Scientist: The target is a bacterial trans-aconitate 2-methyltransferase: MTWNPTHTLKFAGPRLQPGLDLITRLPDIEARRIVDLGCGTGALAAQLAERWPRATVTGLDRDRNALREARATHPDLEWAEGDIADWAPAEPVDLIFSNAALQWVEGHDALVPRLLSFLAPGGVLAVQMPRNHDAPSHVLMRALASEAPWAGRIPLRRPPVGTPAAYYDLLAPRTEALDIWETEYLHVLKGDNPVLHWVRGTALLPVMAALSGPELDAFIASYSARLAQAYPPQPDGSTLFPFRRLLLLARVGA

The starting design is an 84-residue minibinder: GRRFSREELAKLYRLFIGALGVLQEKHNITLTPEEIQELYEEYIERVNEALEDGDVDIYDAIRILLKVLSRAFGDEEFLDAFNQ

Modelled complex:
């Protein structure tokens, strides 16, 4: 097998960094019950358990294969299969942690207050989510999809992630302390038209599902031209691609 | 549950191969035919599970695809980049 996780991780270096950045900002609370909502294979849940060794750390995820790996790798932690939208704990929780998961769940106006209601006195909700739907790469794609001859044929959606101000309005009346910020991770891309290359396997997939043949080729050509204007190379030939993530820490009263 | 039409299966496969190709290039990894088959089977199984819970539109199928591939390559950013 040519797949080597150590070699692969040069592009995946940022993959845990936002979650680790969130963990470093967590207050020093006495946590006995911790839940990682959308825990994946458990890497960040394990970090939480290391920091709070007397806590019971539970990871929740819908992905049975990810949980199988989590159980094998971290057998001393608790793992539960479940949907974040339906989740409720048996007892109040001291820390609800969620990294790169809530962007998949609808209805944050109801979800976020409900998660706060599960916190024990003095408990903390900590969330990180990507927030790139307003980046030029995504805005230009939606704009082009709205033009002839493609108009009406490429249904592009926005994620259910709100603005920092929206989360302030939702959280501030219900919390004693609230910290909301964004981190912009700057990717340095190489090669010809590297932003196009970057989005082809991800954000561009709905376009590729809706279009084919010469029509897809025409869309890609037009989109490539707009990307080149929005992301011009630096003097050294590199293309800079910012990737924005929203982070929040909310603590309820004691 | 629901069975996929031939046309639907072909579309799912085209999306799978397209996204896999990008990830293999991004990570400089070449999966074996056996590994590719295992991932594709996992992808289809997850789509079938979702169909038992309700309708699966193209966005749901893409979301499932990206989750399967991002975990296989250890690349959360790949999944996060879809965030539309």
């Amino acid at each position: 097998m040519t797949w080597n996780p150590t070699h692969t991780l040069k592009f995946a270096g940022p993959r845990l960094q936002p979650g680790l950045d969130l963990i470093t900002r967590l207050p020093d609370i006495e946590a006995r019950r911790i839940v990682d909502l959308g825990c994946g294979t458990g890497a960040l849940a394990a970090q939480l358990a290391e920091r709070w060794p007397r806590a019971t750390v539970t990871g929740l995820d819908r992905d049975r294969n990810a949980l199988r790996e989590a159980r094998a790798t971290h057998p001393d932690l608790e793992w539960a299969e479940g949907d974040i939208a339906d989740w409720a704990p048996a007892e109040p929780v001291d820390l609800i942690f969620s990294n790169a998961a809530l962007q998949w769940v609808e209805g944050h106006d109801a979800l976020v207050p409900r998660l706060l209601s599960f916190l024990a006195p003095g408990g903390v909700l900590a969330v990180q989510m990507p927030r790139n739907h307003d980046a030029p790469s995504h805005v230009l794609m939606r704009a082009l999809a709205s033009e002839a001859p493609w108009a009406g044929r490429i249904p592009l959606r926005r994620p259910p992630v709100g603005t920092p101000a929206a989360y302030y309005d939702l959280l501030a009346p219900r919390t004693e302390a609230l910290d909301i910020w964004e981190t912009e991770y700057l990717h340095v891309l190489k090669g010809d038209n590297p932003v196009l290359h970057w989005v082809r396997g991800t954000a561009l997939l709905p376009v590729m599902a809706a279009l084919s043949g010469p029509e897809l080729d025409a869309f890609i050509a037009s989109y490539s031209a707009r990307l080149a204007q929005a992301y011009p190379p630096q003097p050294d030939g590199s293309t800079l691609f910012p990737f924005r993530r929203l982070l929040l820490l909310a603590r309820v009263g004691a | 549950g629901r069975r996929f039409s031939r046309e639907e299966l072909a579309k799912l496969y085209r999306l799978f191969i397209g996204a896999l190709g990008v990830l293999q290039e991004k990570h400089n990894i070449t999966l074996t035919p056996e590994e590719i088959q295992e991932l594709y089977e996992e992808y289809i199984e997850r789509v079938n599970e979702a169909l038992e819970d309700g309708d699966v539109d193209i966005y749901d199928a893409i979301r499932i695809l990206l989750k399967v591939l991002s975990r296989a390559f250890g690349d959360e950013e790949f999944l996060d980049a879809f965030n539309q």

Where do they meet?

Colleague: Binder helices 1, 3 and 4 cover a largely nonpolar stretch from target W198 to A209. Helix 4 also reaches target W104, H138 and R245. All structures and binding outcomes here are computed predictions, not measurements.

Scientist: What do I62S, D75H and F78R do together?

Colleague: They bring a large predicted loss, with no reliable pose. Binder I62 lay against target L205 and P206, and F78 against G201 and T202, while D75 only grazed target R15. Polar replacements probably suit those packing sites poorly.

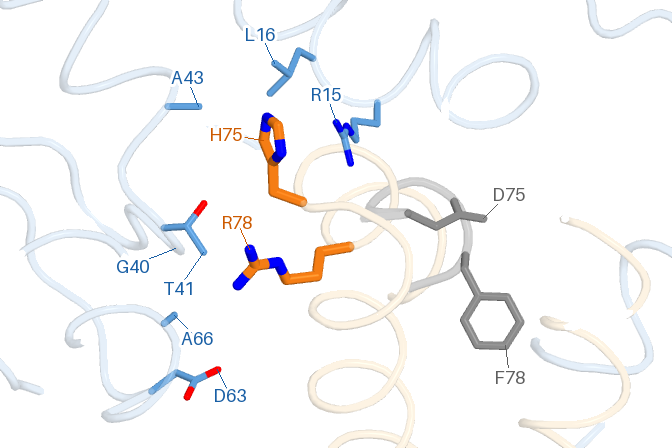
F78R and D75H overlaid on the earlier pose near target R15, T41 and D63, with old side chains gray, new ones orange and target residues blue. The close-ups each come from a single predicted structure, whose polar contacts are dashed; the text goes by what most predictions agree on, which may be fewer bonds.

Scientist: And R46Y with F73Y?

Colleague: Computed binding goes down sharply. Neither binder residue had a stable target contact and the variant cannot be placed confidently, so contacts offer no explanation.

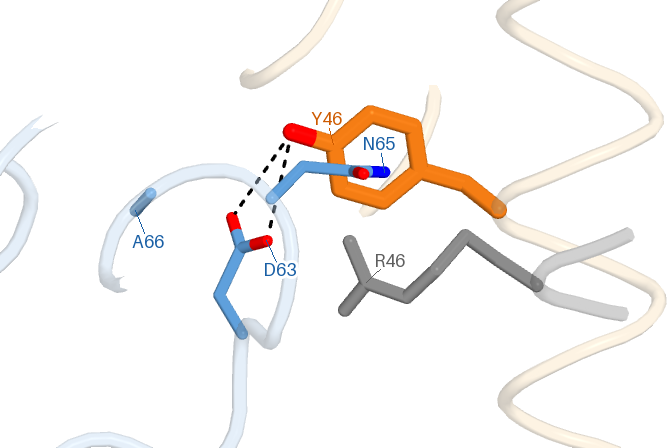
R46Y beside target D63, N65 and A66.

Scientist: How about I62L with F73M?

Colleague: Predicted affinity decreases, and the pose is uncertain. Leucine stays hydrophobic but branches differently, so shape may matter against target L205 and P206. F73M could also be responsible.

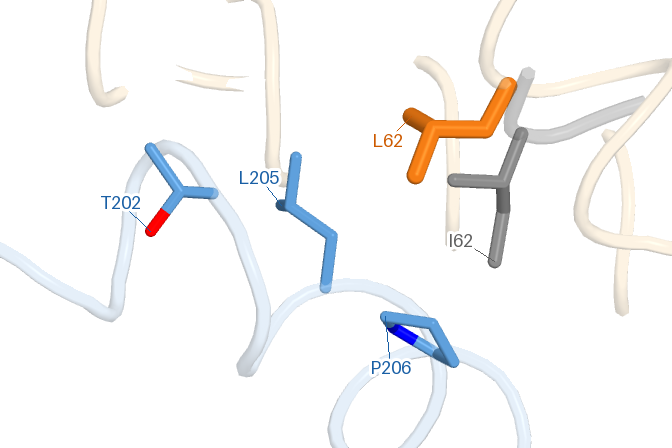
I62L beside target T202, L205 and P206.

Scientist: What about A72F and A81F?

Colleague: Predicted affinity is about unchanged. Binder position 72 stays clear of the target, and F81 gives up alanine's contacts with target H138, W198, T202 and F243. The pose shifts, and new contacts, including binder R14 with target A209, may compensate.

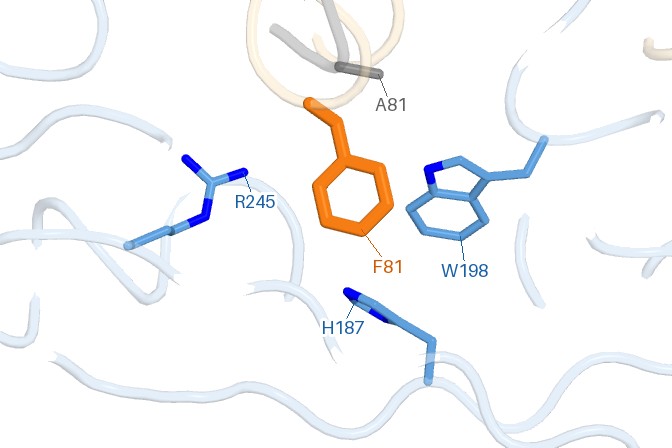
A81F near target H187, W198 and R245, with the old binder overlaid on the new pose.

Scientist: I62Y with G74E?

Colleague: A large predicted loss, without a credible pose. Tyrosine may crowd target L205 and P206. Glutamate also replaces the loop glycine whose backbone bonded to target R15, so the cause is unresolved.

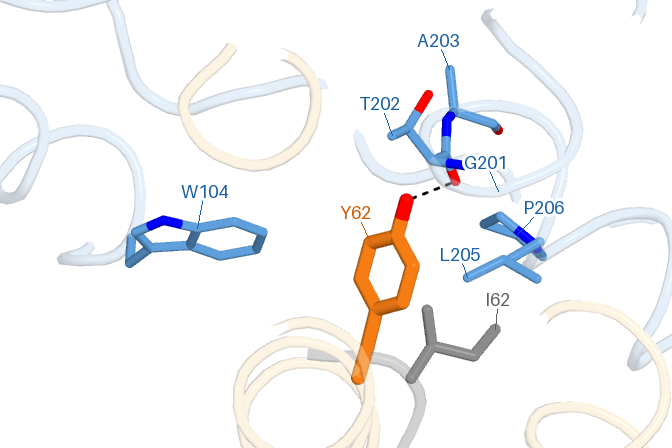
I62Y among target W104, T202, L205 and P206.

Scientist: Y59I and I62K?

Colleague: Predicted affinity is far lower, and no dependable pose emerges. The binder loses the ring that lay against target R157 and P206, and gains a charge where I62 met nonpolar surface. Either could be costly.

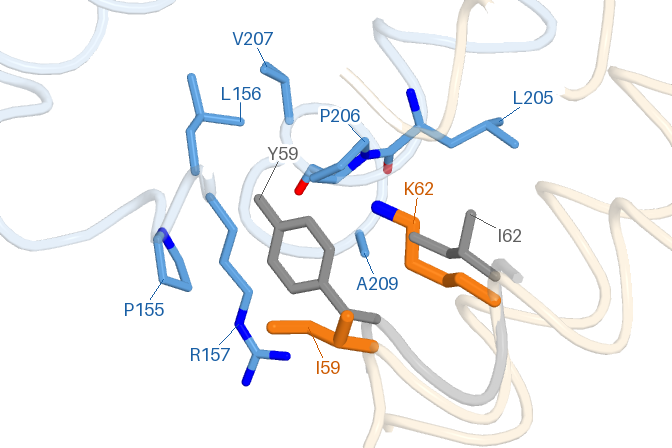
Y59I and I62K overlaid on the earlier pose near target R157, L205 and P206.

Scientist: What happens with F73Y and F78K?

Colleague: Computed binding goes down steeply, leaving the placement uncertain. Lysine seems ill suited to F78's spot on target G201 and T202, but F73Y also appeared in an earlier loss.

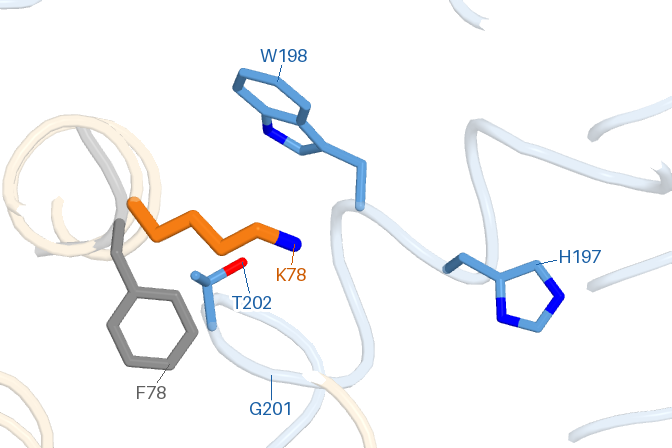
F78K near target W198, G201 and T202.

Scientist: E49Q and G74D?

Colleague: Predicted affinity holds about level, so the starting design remains the incumbent. Binder Q49 turns a glancing contact with target R64 into a hydrogen bond. D74 trades glycine's backbone bond to target R15 for a salt bridge, so glycine appears dispensable there.

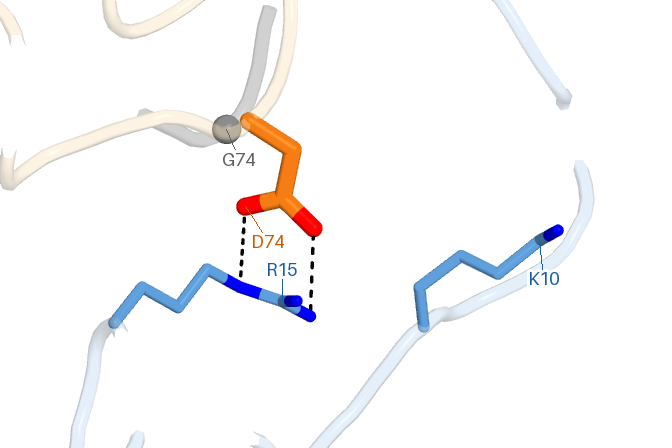
G74D beside target K10 and R15.

Scientist: A81S with Q84G?

Colleague: That is a predicted gain, and the variant becomes the incumbent. Binder S81, in helix 4, keeps the backbone bond to target H138 and adds a hydrogen bond to W198, plausibly through its small hydroxyl. Terminal G84 exchanges glutamine's packing on H138 for a backbone bond with target H133. Either substitution could account for it.

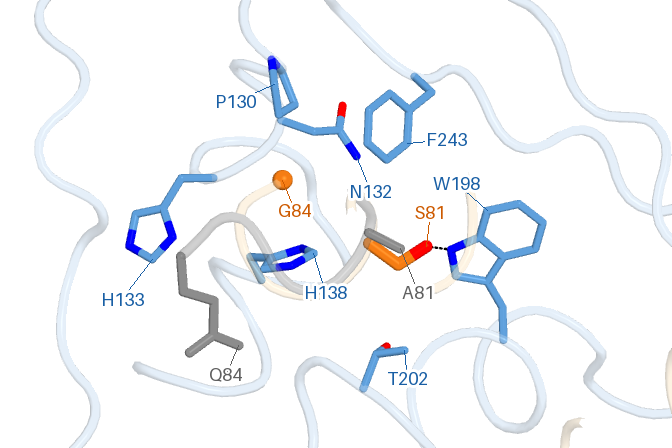
A81S and Q84G near target H133, H138 and W198, with the old binder overlaid on the new pose.

Scientist: From there, A19Q and F82I?

Colleague: Predicted affinity decreases greatly, and the pose becomes unreliable. Binder A19 sat against target G201, where glutamine may lack room. F82 spanned target W104, T202, A203 and P206, which isoleucine probably cannot cover.

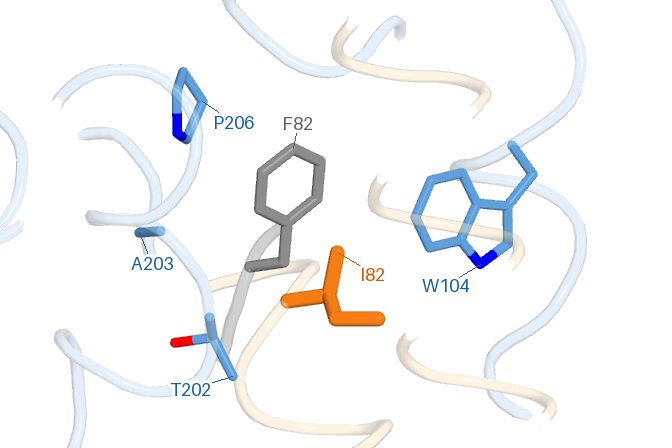
F82I among target W104, T202, A203 and P206.

Scientist: E35D and E76Q?

Colleague: A large predicted gain makes this the new incumbent. The shorter D35, in binder helix 2, loses its contact with target W3. Q76, in helix 4, sheds a charge and only brushes target R15 and A100. Elsewhere, binder K11 and E77 gain hydrogen bonds to target A209 and H187, but the substitutions' own contacts do not explain the gain.

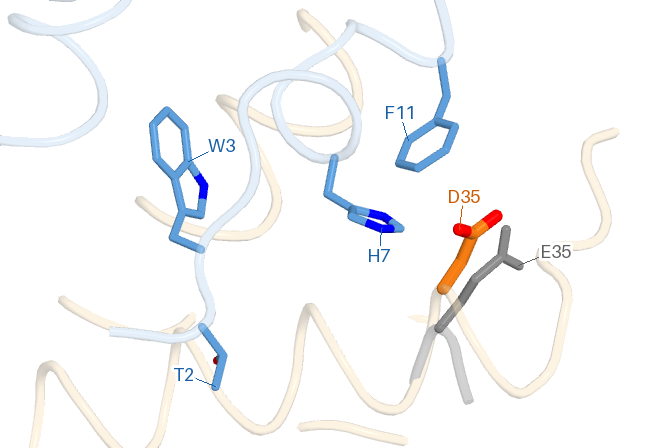
E35D near target W3, H7 and F11.

Scientist: Y59W, L66E and D80E?

Colleague: Predicted affinity is much lower. Binder W59 keeps the hydrogen bond to target P155's backbone but loses the one to R157. E66 abandons leucine's packing against target T202 and L205. E80 keeps the R245 salt bridge and adds a bond to target Q128, so the other two look likelier causes.

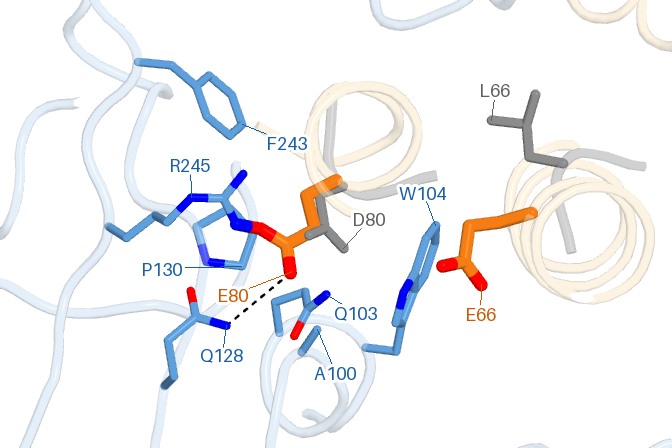
D80E and L66E near target W104, Q128 and R245.

Scientist: G18S, E38A and F78V?

Colleague: Computed binding goes up, and this variant takes over as incumbent. S18, in binder helix 1, gains a hydrogen bond to target R200's backbone and contacts M208. A38, in helix 2, goes from no stable contact to skimming target W3 and L9. V78 keeps target T202 and swaps G201 for W198. With the arginine and lysine variants, this suggests position 78 prefers a nonpolar side chain but needs no ring.

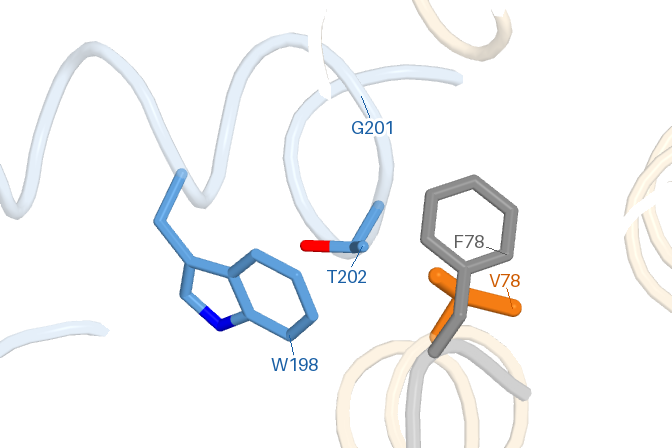
F78V against target W198, G201 and T202.

Scientist: V22I with S81R?

Colleague: Together they give a large predicted loss. Binder I22 meets the same target residues as valine: H197, W198 and G201. R81 retains the backbone bond to target H138 but loses serine's hydrogen bonds to W198 and T202 and its contact with F243. Those losses may be the cause, though I22 is not excluded.

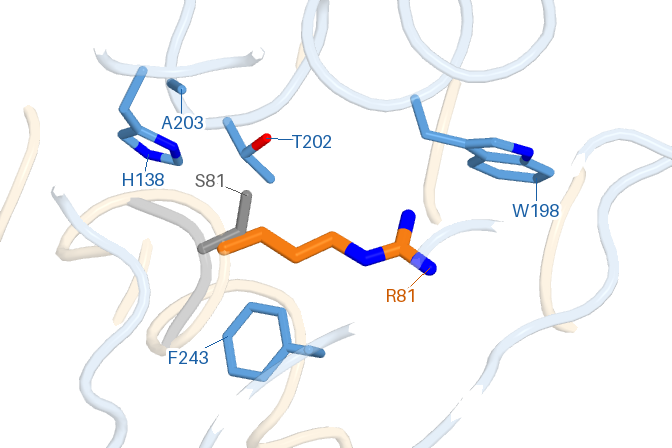
S81R among target H138, W198, T202 and F243.

Scientist: R14Q and E25K?

Colleague: Predicted affinity barely moves, and the incumbent stays. In binder helix 1, Q14 loses arginine's bond to target M208's backbone, and K25 loses glutamate's bond to target H197. Binder K11 switches from target A209 to the backbones of M208 and L211, perhaps compensating.

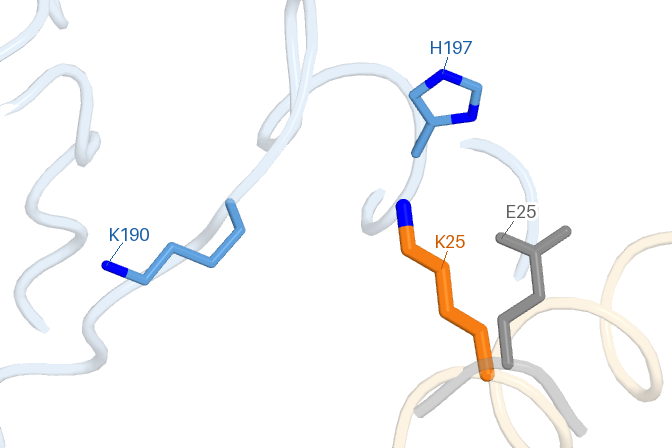
E25K near target K190 and H197.

Scientist: Which design is best overall?

Colleague: It carries G18S, E35D, E38A, E76Q, F78V, A81S and Q84G, with a confidently modeled interface and far higher predicted affinity than the start: GRRFSREELAKLYRLFISALGVLQEKHNITLTPEDIQALYEEYIERVNEALEDGDVDIYDAIRILLKVLSRAFGDQEVLDSFNG

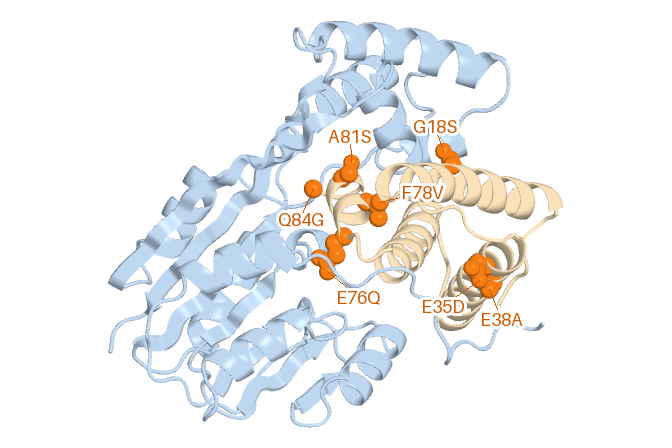
The final complex, with the target pale blue, the binder pale orange and side chains that differ from the start as orange spheres.

Scientist: So what does this target want?

Colleague: The predictions favor nonpolar cover from target W198 to A209, supplied by binder L15, V22, I58, I62, L66 and V78, with a small A19 against target G201. They keep aromatics at binder 59 and 82, facing target R157 and W104. Small polar residues suit the margins: binder S18 by target R200, and S81 by W198 and T202. An acid at binder 80 pairs with target R245, and G84 lets the tail bond to target H133. D35 and Q76 accompany the largest predicted gain, for unclear reasons.

The predictions disfavor charge at binder 62, 66 and 78, and arginine at 81. Every variant replacing I62 or F73 also shows a predicted loss. Because substitutions always come in groups, each single-position preference remains an inference.